Biochemist: The target is the protein archease, with this sequence: MFIGGDTLEEAFEQVAMSMFGYMTEIDKVDILMSQDIEADGHDMLSLLFHFLDEFLYVFSAEPYFIAKKVKILSFDRENFKIKARGYGEIFDLDKHPQGTEVKAITYSNMQVHENEDKCELFVIIDI

The starting binder is a nanobody: QVQLQESGGGLVQPGGSLRLSCAASGTIIALQNMGWYRQAPGKERELVASIYKRGMTLYAESVEGRFTISRDNVKNTLYLQMNSLKPEDTAMYYCRDVTDKSWGQGTQVTVSS

Computed backbone of the complex, before any changes:
């Protein structure tokens, strides 16, 4: 996955939504529930890894939450901590087409680029 | 065998509060994804709130900001704090061990003037 954004927060939000877009048709997901997640890391790469991995976990464990939108509520760049909220619903095979299975987030070739006007992320997911 | 016993339901006026409890045995709720579900007459059972074993929480939009799910891992008890109750919250409320797929018998909440 290659994702850009105007800010680091926007780029993180967009890469999470891109990951969910592999799993189903996001247009068929309604916003009926909200899921809070927290992630922390020791640097920006591990923070990105754990942020995506927490969203993958809530999709993969009952009751199987899938997000249509992701909002970062706080982004602590000094301590590498994120609080975020996903907006979506419980994944239901009768409603949501099954897309590509995402098996894991990987550190392989993971990159975070911050420029004055934009941020770019590179993430390889194991499918 | 898993046993889940809900309590704390009752009749309350709109705007009021209730705290539901679910005492668990035969399972360790700290190792489970747990949830509160409700069923109004003539409707399907719906998820109200869930807490994952890692501590993350999930809420239905209709209760977000008004209801709080929590647990006491020492007492092996799941809670639902319900504030600013509305007539639409009237339902039978069920505790579920989501990982084990076990249900309690339910406790009735009725919000009426």
């Amino acid at each position: 996955m290659f994702i850009g954004g105007d800010t680091l927060e926007e780029a993180f939000e967009q890469v999470a939504m891109s990951m969910f877009g592999y799993m189903t048709e996001i247009d068929k997901v309604d916003i009926l529930m909200s899921q809070d997640i927290e992630a922390d890391g020791h640097d920006m790469l591990s923070l990105l890894f754990h942020f995506l991995d927490e969203f993958l976990y809530v999709f993969s464990a009952e009751p199987y939450f899938i997000a249509k939108k992701v909002k970062i509520l706080s982004f602590d760049r000094e301590n590498f901590k994120i609080k975020a909220r996903g907006y979506g619903e419980i994944f239901d095979l009768d409603k949501h087409p099954q897309g590509t299975e995402v098996k894991a987030i990987t550190y392989s070739n993971m990159q975070v680029h911050e420029n004055e006007d934009k941020c770019e992320l590179f993430v390889i997911i194991d499918i | 065998q898993v046993q889940l016993q809900e309590s704390g339901g009752g009749l309350v006026q709109p705007g009021g509060s209730l705290r539901l409890s679910c005492a668990a045995s035969g399972t360790i709720i700290a190792l489970q994804n747990m949830g509160w579900y409700r069923q109004a007459p003539g409707k399907e059972r719906e998820l109200v709130a869930s807490i994952y074993k890692r501590g993350m929480t999930l809420y239905a939009e209709s209760v977000e900001g008004r209801f709080t799910i929590s647990r006491d891992n020492v007492k092996n008890t799941l809670y639902l704090q319900m504030n600013s109750l509305k007539p639409e919250d009237t339902a039978m409320y069920y505790c579920r061990d989501v990982t084990d797929k076990s249900w309690g018998q339910g406790t009735q909440v009725t919000v009426s003037s």

Structural biologist: All structures and binding changes here are computed predictions, unconfirmed by measurement.

Biochemist: The first trial is Y59N, numbering sequentially along each chain. The binder's Tyr59, in CDR2, hydrogen-bonds backbone to backbone with target Ser34. Does the mutation improve binding?

Structural biologist: Yes, predicted binding goes up. The backbone bond stays, while binder Met56 gains packing on target Glu54 and binder Glu64 bonds to target Ser34. Removing the ring may let nearby residues settle. This becomes the template, our best design so far.

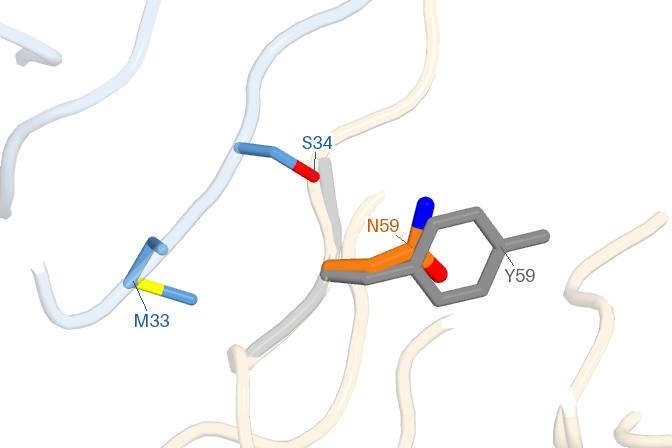
Y59N near target Met33 and Ser34, with the old side chain gray, the new one orange and target residues blue. Each close-up shows one of several predicted models, with close polar atoms joined by dashes; the text follows the consensus of the predictions, so the two can differ.

Biochemist: Binder Leu58 packs against target Met33, Gln35 and Phe65. Would L58T help or hurt?

Structural biologist: Hurt badly, the prediction says. Threonine hydrogen-bonds to target Gln35 but loses Phe65, and binder Tyr52 lets go of Gln35. A polar bond seems a poor substitute for leucine's hydrophobic fit.

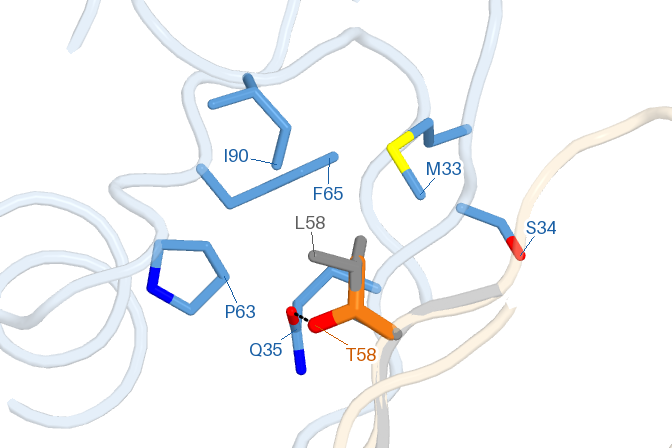
L58T near target Met33, Gln35 and Phe65.

Biochemist: Binder Arg54 forms a salt bridge with target Glu54 and rests on Tyr57, both helical residues. Is R54N an upgrade or a downgrade?

Structural biologist: Neither; a predicted sideways move. Asparagine only grazes both. A new bond from binder Thr57 to target Asp36 may compensate. The template keeps arginine.

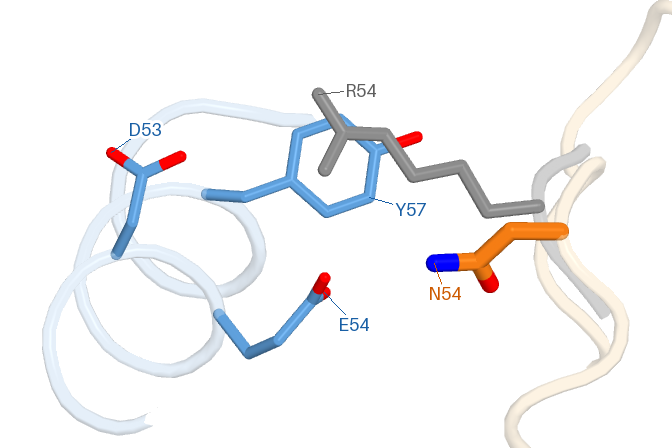
R54N near target Asp53, Glu54 and Tyr57.

Biochemist: What do Y52S, K53R and N59L do together? Binder Tyr52 bonds to target Gln35 and the Val58 backbone, packing on both and on Tyr57 and Pro63. Binder Lys53 skims target Tyr57, and binder Asn59 holds the backbone bond.

Structural biologist: They strengthen predicted binding, giving a new template. Ser52 and Arg53 only brush target Tyr57, Leu59 keeps the backbone bond, and binder Asn33 gains a hydrogen bond to target Tyr57. With so much contact lost, the gain is hard to explain, and no single mutation can take credit.

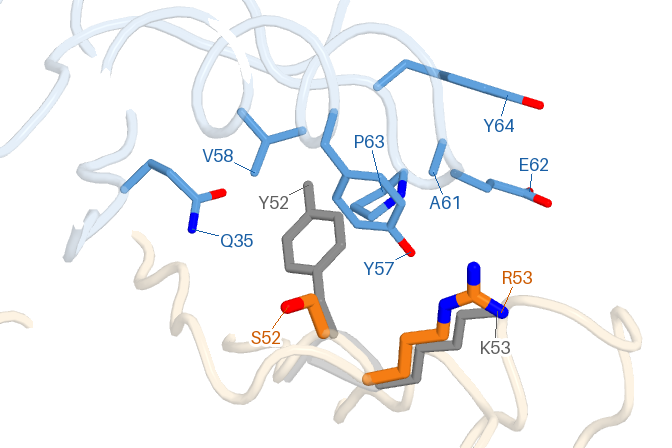
Y52S and K53R near target Gln35, Tyr57, Val58 and Pro63.

Biochemist: In CDR1, binder Asn33 bonds to target Tyr57 and the Glu62 backbone. Would N33D make the binder better?

Structural biologist: Probably not; it looks far worse. The Tyr57 bond survives, but the backbone bond goes. Aspartate lacks asparagine's hydrogen-bond donor, and its charge probably repels target Glu62.

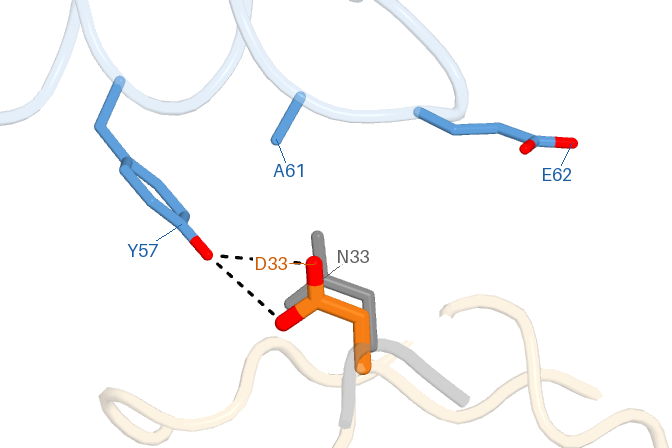
N33D near target Tyr57 and Glu62.

Biochemist: In CDR3, binder Arg96 makes a salt bridge with target Glu62. Does R96K improve binding?

Structural biologist: No, predicted binding stays about the same, so arginine remains. Lysine makes no lasting contact, suggesting that this particular bridge is dispensable.

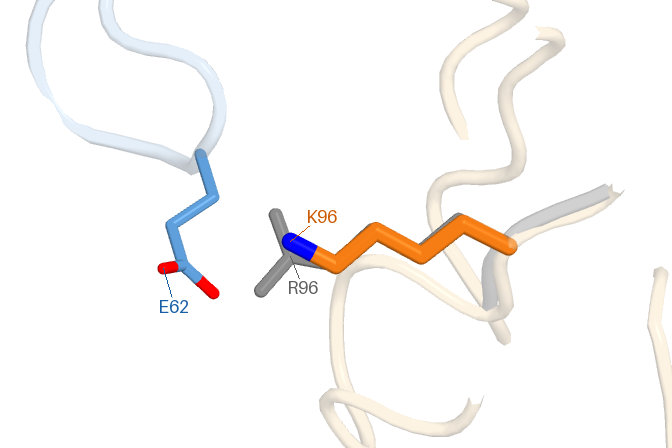
R96K near target Glu62.

Biochemist: Binder Ser50 lightly touches target Pro63. Would S50Y help or hurt?

Structural biologist: It is predicted to hurt severely, and no reliable bound arrangement emerges. There may be no room for a ring against this target loop.

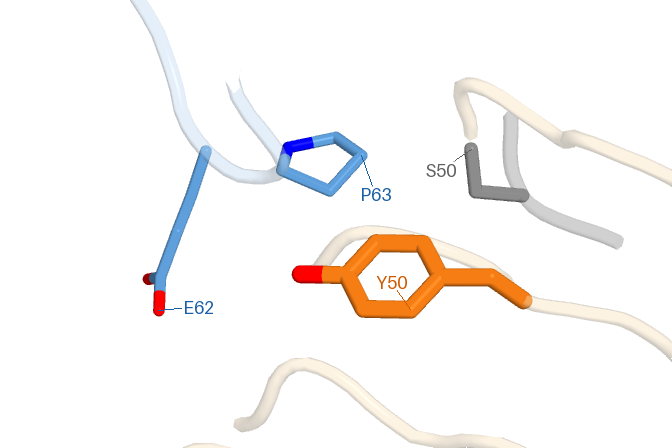
S50Y near target Glu62 and Pro63.

Biochemist: Now S50N, T57L and L58I together. Binder Ser50 and Leu58 sit as before, and binder Thr57 bonds through its backbone to target Gln35 and Asp36. Upgrade or downgrade?

Structural biologist: A large predicted downgrade. Leu57 keeps the backbone bonds, Ile58 keeps leucine's partners, and both Asn50 and Ile58 pack on target Pro63. However, binder Asn33 loses target Tyr57, and binder Glu64 loses target Ser34. This trial alone cannot assign blame.

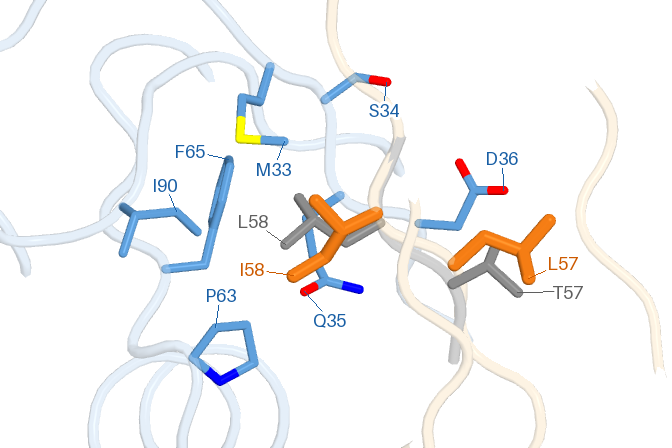
L58I and T57L near target Met33, Gln35, Asp36, Pro63 and Phe65.

Biochemist: Binder Arg53 makes only glancing contact with target Tyr57. What does R53Y do?

Structural biologist: Nothing notable; predicted binding holds steady. The new ring packs against target Tyr57, apparently to little benefit, and the template stands.

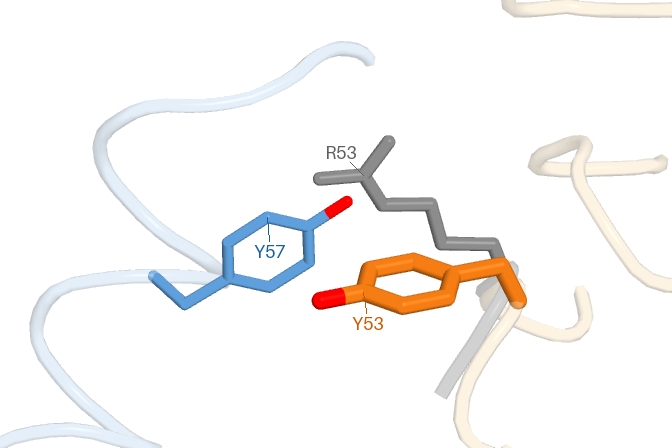
R53Y near target Tyr57.

Biochemist: Back to binder Leu58, nestled against target Met33, Gln35 and Phe65. Would L58I alone make the binder better?

Structural biologist: Probably not; it looks much worse, with no trustworthy model of the complex. Isoleucine, like threonine, branches beside the backbone, so shape seems to matter beyond hydrophobicity. This mutation could suffice to explain the combined trial's loss.

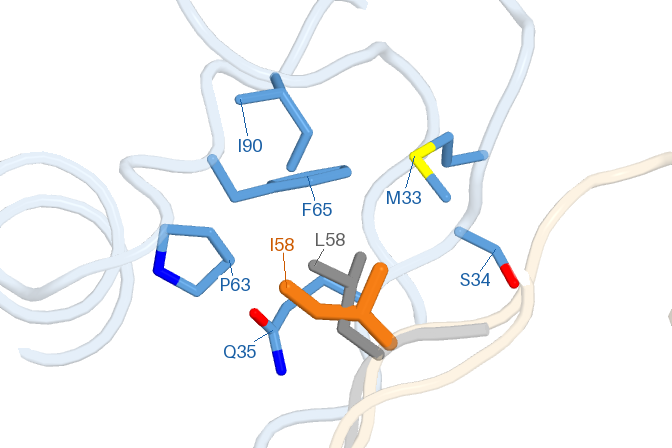
L58I near target Met33, Gln35 and Phe65.

Biochemist: Binder Met56 lies against Ile37 and Glu38 on a target strand. Does M56K improve binding?

Structural biologist: No, predicted binding drops sharply, and the binder's placement becomes uncertain. Despite the acidic neighbor, a charge against target Ile37 may be costly.

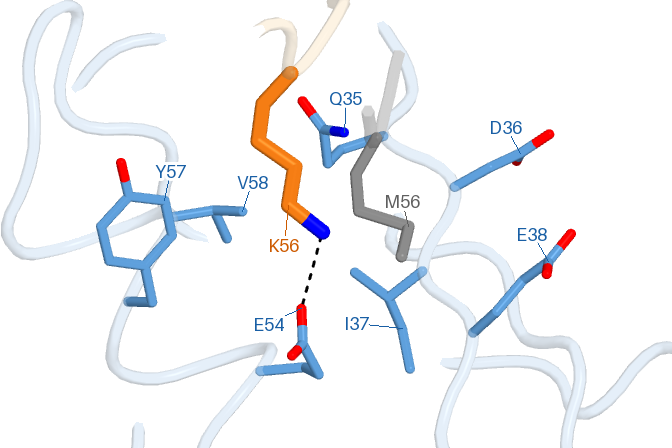
M56K near target Ile37 and Glu38.

Biochemist: Would R96S help or hurt, given binder Arg96's bridge to target Glu62?

Structural biologist: Hurt, by the calculation. Serine has no stable contact, binder Asn33 loses target Tyr57, and binder Leu47 loses target Ile90, though binder Thr99 reaches target Glu62. Since lysine is tolerated, positive charge or length may matter more than the bridge.

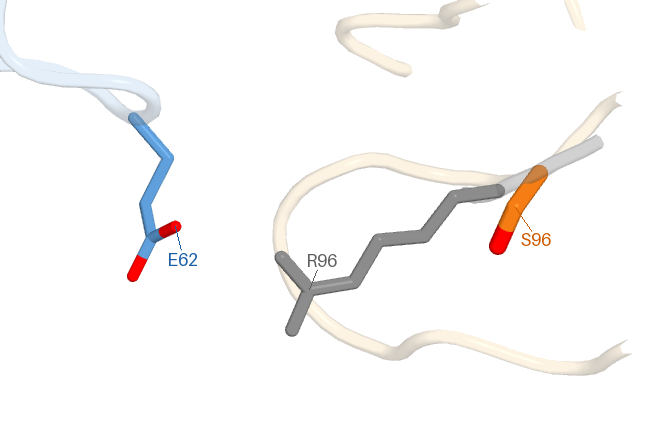
R96S near target Glu62.

Biochemist: In this template, binder Arg54 bridges both target Asp53 and Glu54 and leans on Tyr57. Is R54I an upgrade or a downgrade?

Structural biologist: A steep predicted downgrade, without a dependable binding geometry. A branched, greasy side chain probably suits this acidic patch poorly.

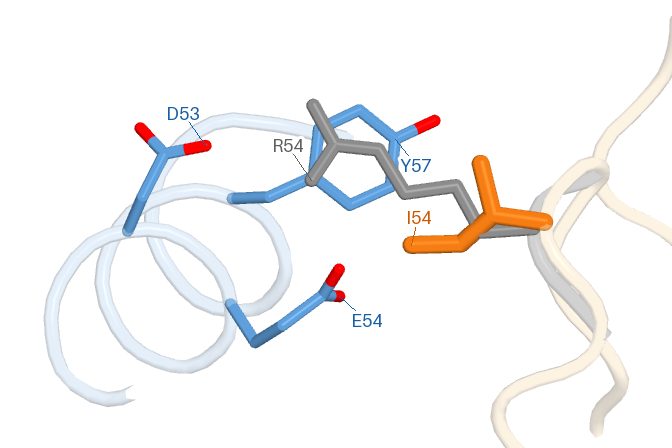
R54I, overlaid on the template's pose, near target Asp53, Glu54 and Tyr57.

Biochemist: And what does R54G do, replacing that same bridging arginine?

Structural biologist: It weakens predicted binding, though less than isoleucine. Glycine holds no steady contact, while binder Arg53 bonds to target Tyr57. Asparagine is tolerated in the earlier template, so a polar side chain may be enough, though the backgrounds differ.

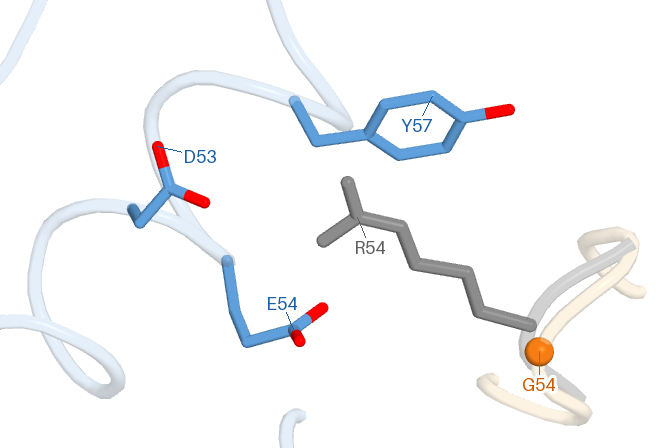
R54G near target Asp53, Glu54 and Tyr57.

Biochemist: Binder Leu59 pairs its backbone with target Ser34. Would L59Y make the binder better?

Structural biologist: Probably not; it looks worse. The bond persists, so contacts don't explain it, but the result agrees with the first trial in disfavoring tyrosine here.

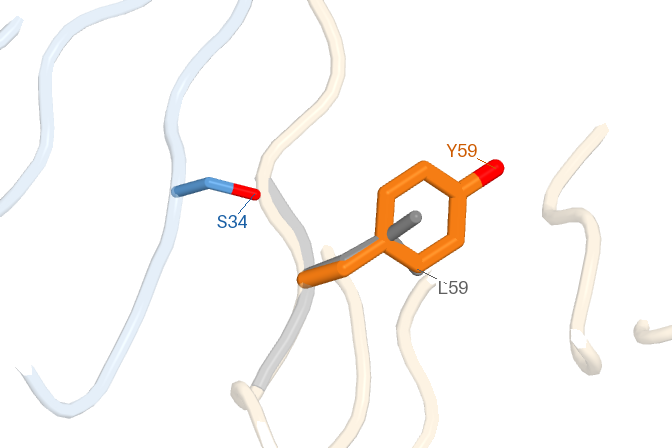
L59Y near target Ser34.

Biochemist: In CDR3, binder Val98 packs on target Glu62. Does V98A improve binding?

Structural biologist: Yes, predicted binding rises, making this the template. Alanine keeps that contact, and binder Ser50 now packs on target Pro63. Less bulk may let the target loop sit closer.

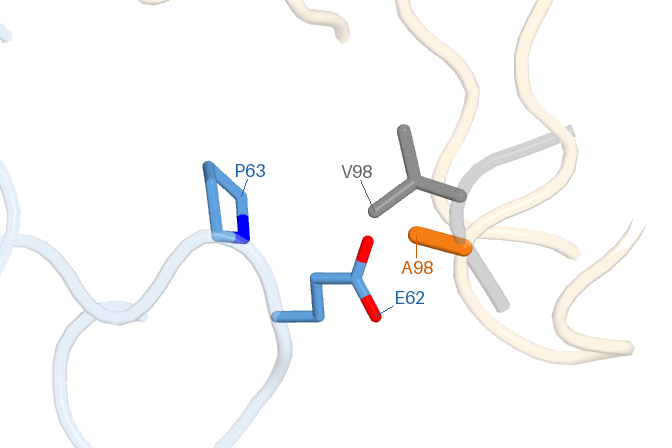
V98A near target Glu62 and Pro63.

Biochemist: Which design is best overall?

Structural biologist: That one, carrying Y52S, K53R, Y59L and V98A. Its interface is confidently modelled, and it is predicted to bind far better than the start.

Its sequence is: QVQLQESGGGLVQPGGSLRLSCAASGTIIALQNMGWYRQAPGKERELVASISRRGMTLLAESVEGRFTISRDNVKNTLYLQMNSLKPEDTAMYYCRDATDKSWGQGTQVTVSS

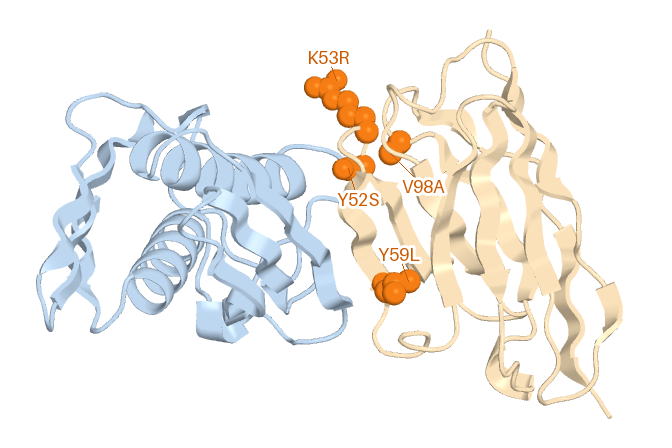
The whole final complex, with the target pale blue, the binder pale orange and side chains that differ from the start as orange spheres.

Biochemist: So what does this target want from a binder?

Structural biologist: The predictions favor backbone pairing of binder positions 57, 59 and 61 with the target stretch from Leu32 to Asp36. Alongside it, binder Leu47, Met56 and especially Leu58 supply hydrophobic packing, and binder Glu64 bridges to target Arg85.

Facing the target's acidic residues, they favor neutral Asn33, arginine or perhaps another polar residue at binder position 54, and a long, positive side chain at 96. Small residues suit binder positions 50 and 98, while 53 accepts arginine or tyrosine.

On the binder, they argue against aspartate at 33, tyrosine at 50 or 59, isoleucine or glycine at 54, lysine at 56, threonine or isoleucine at 58, and serine at 96.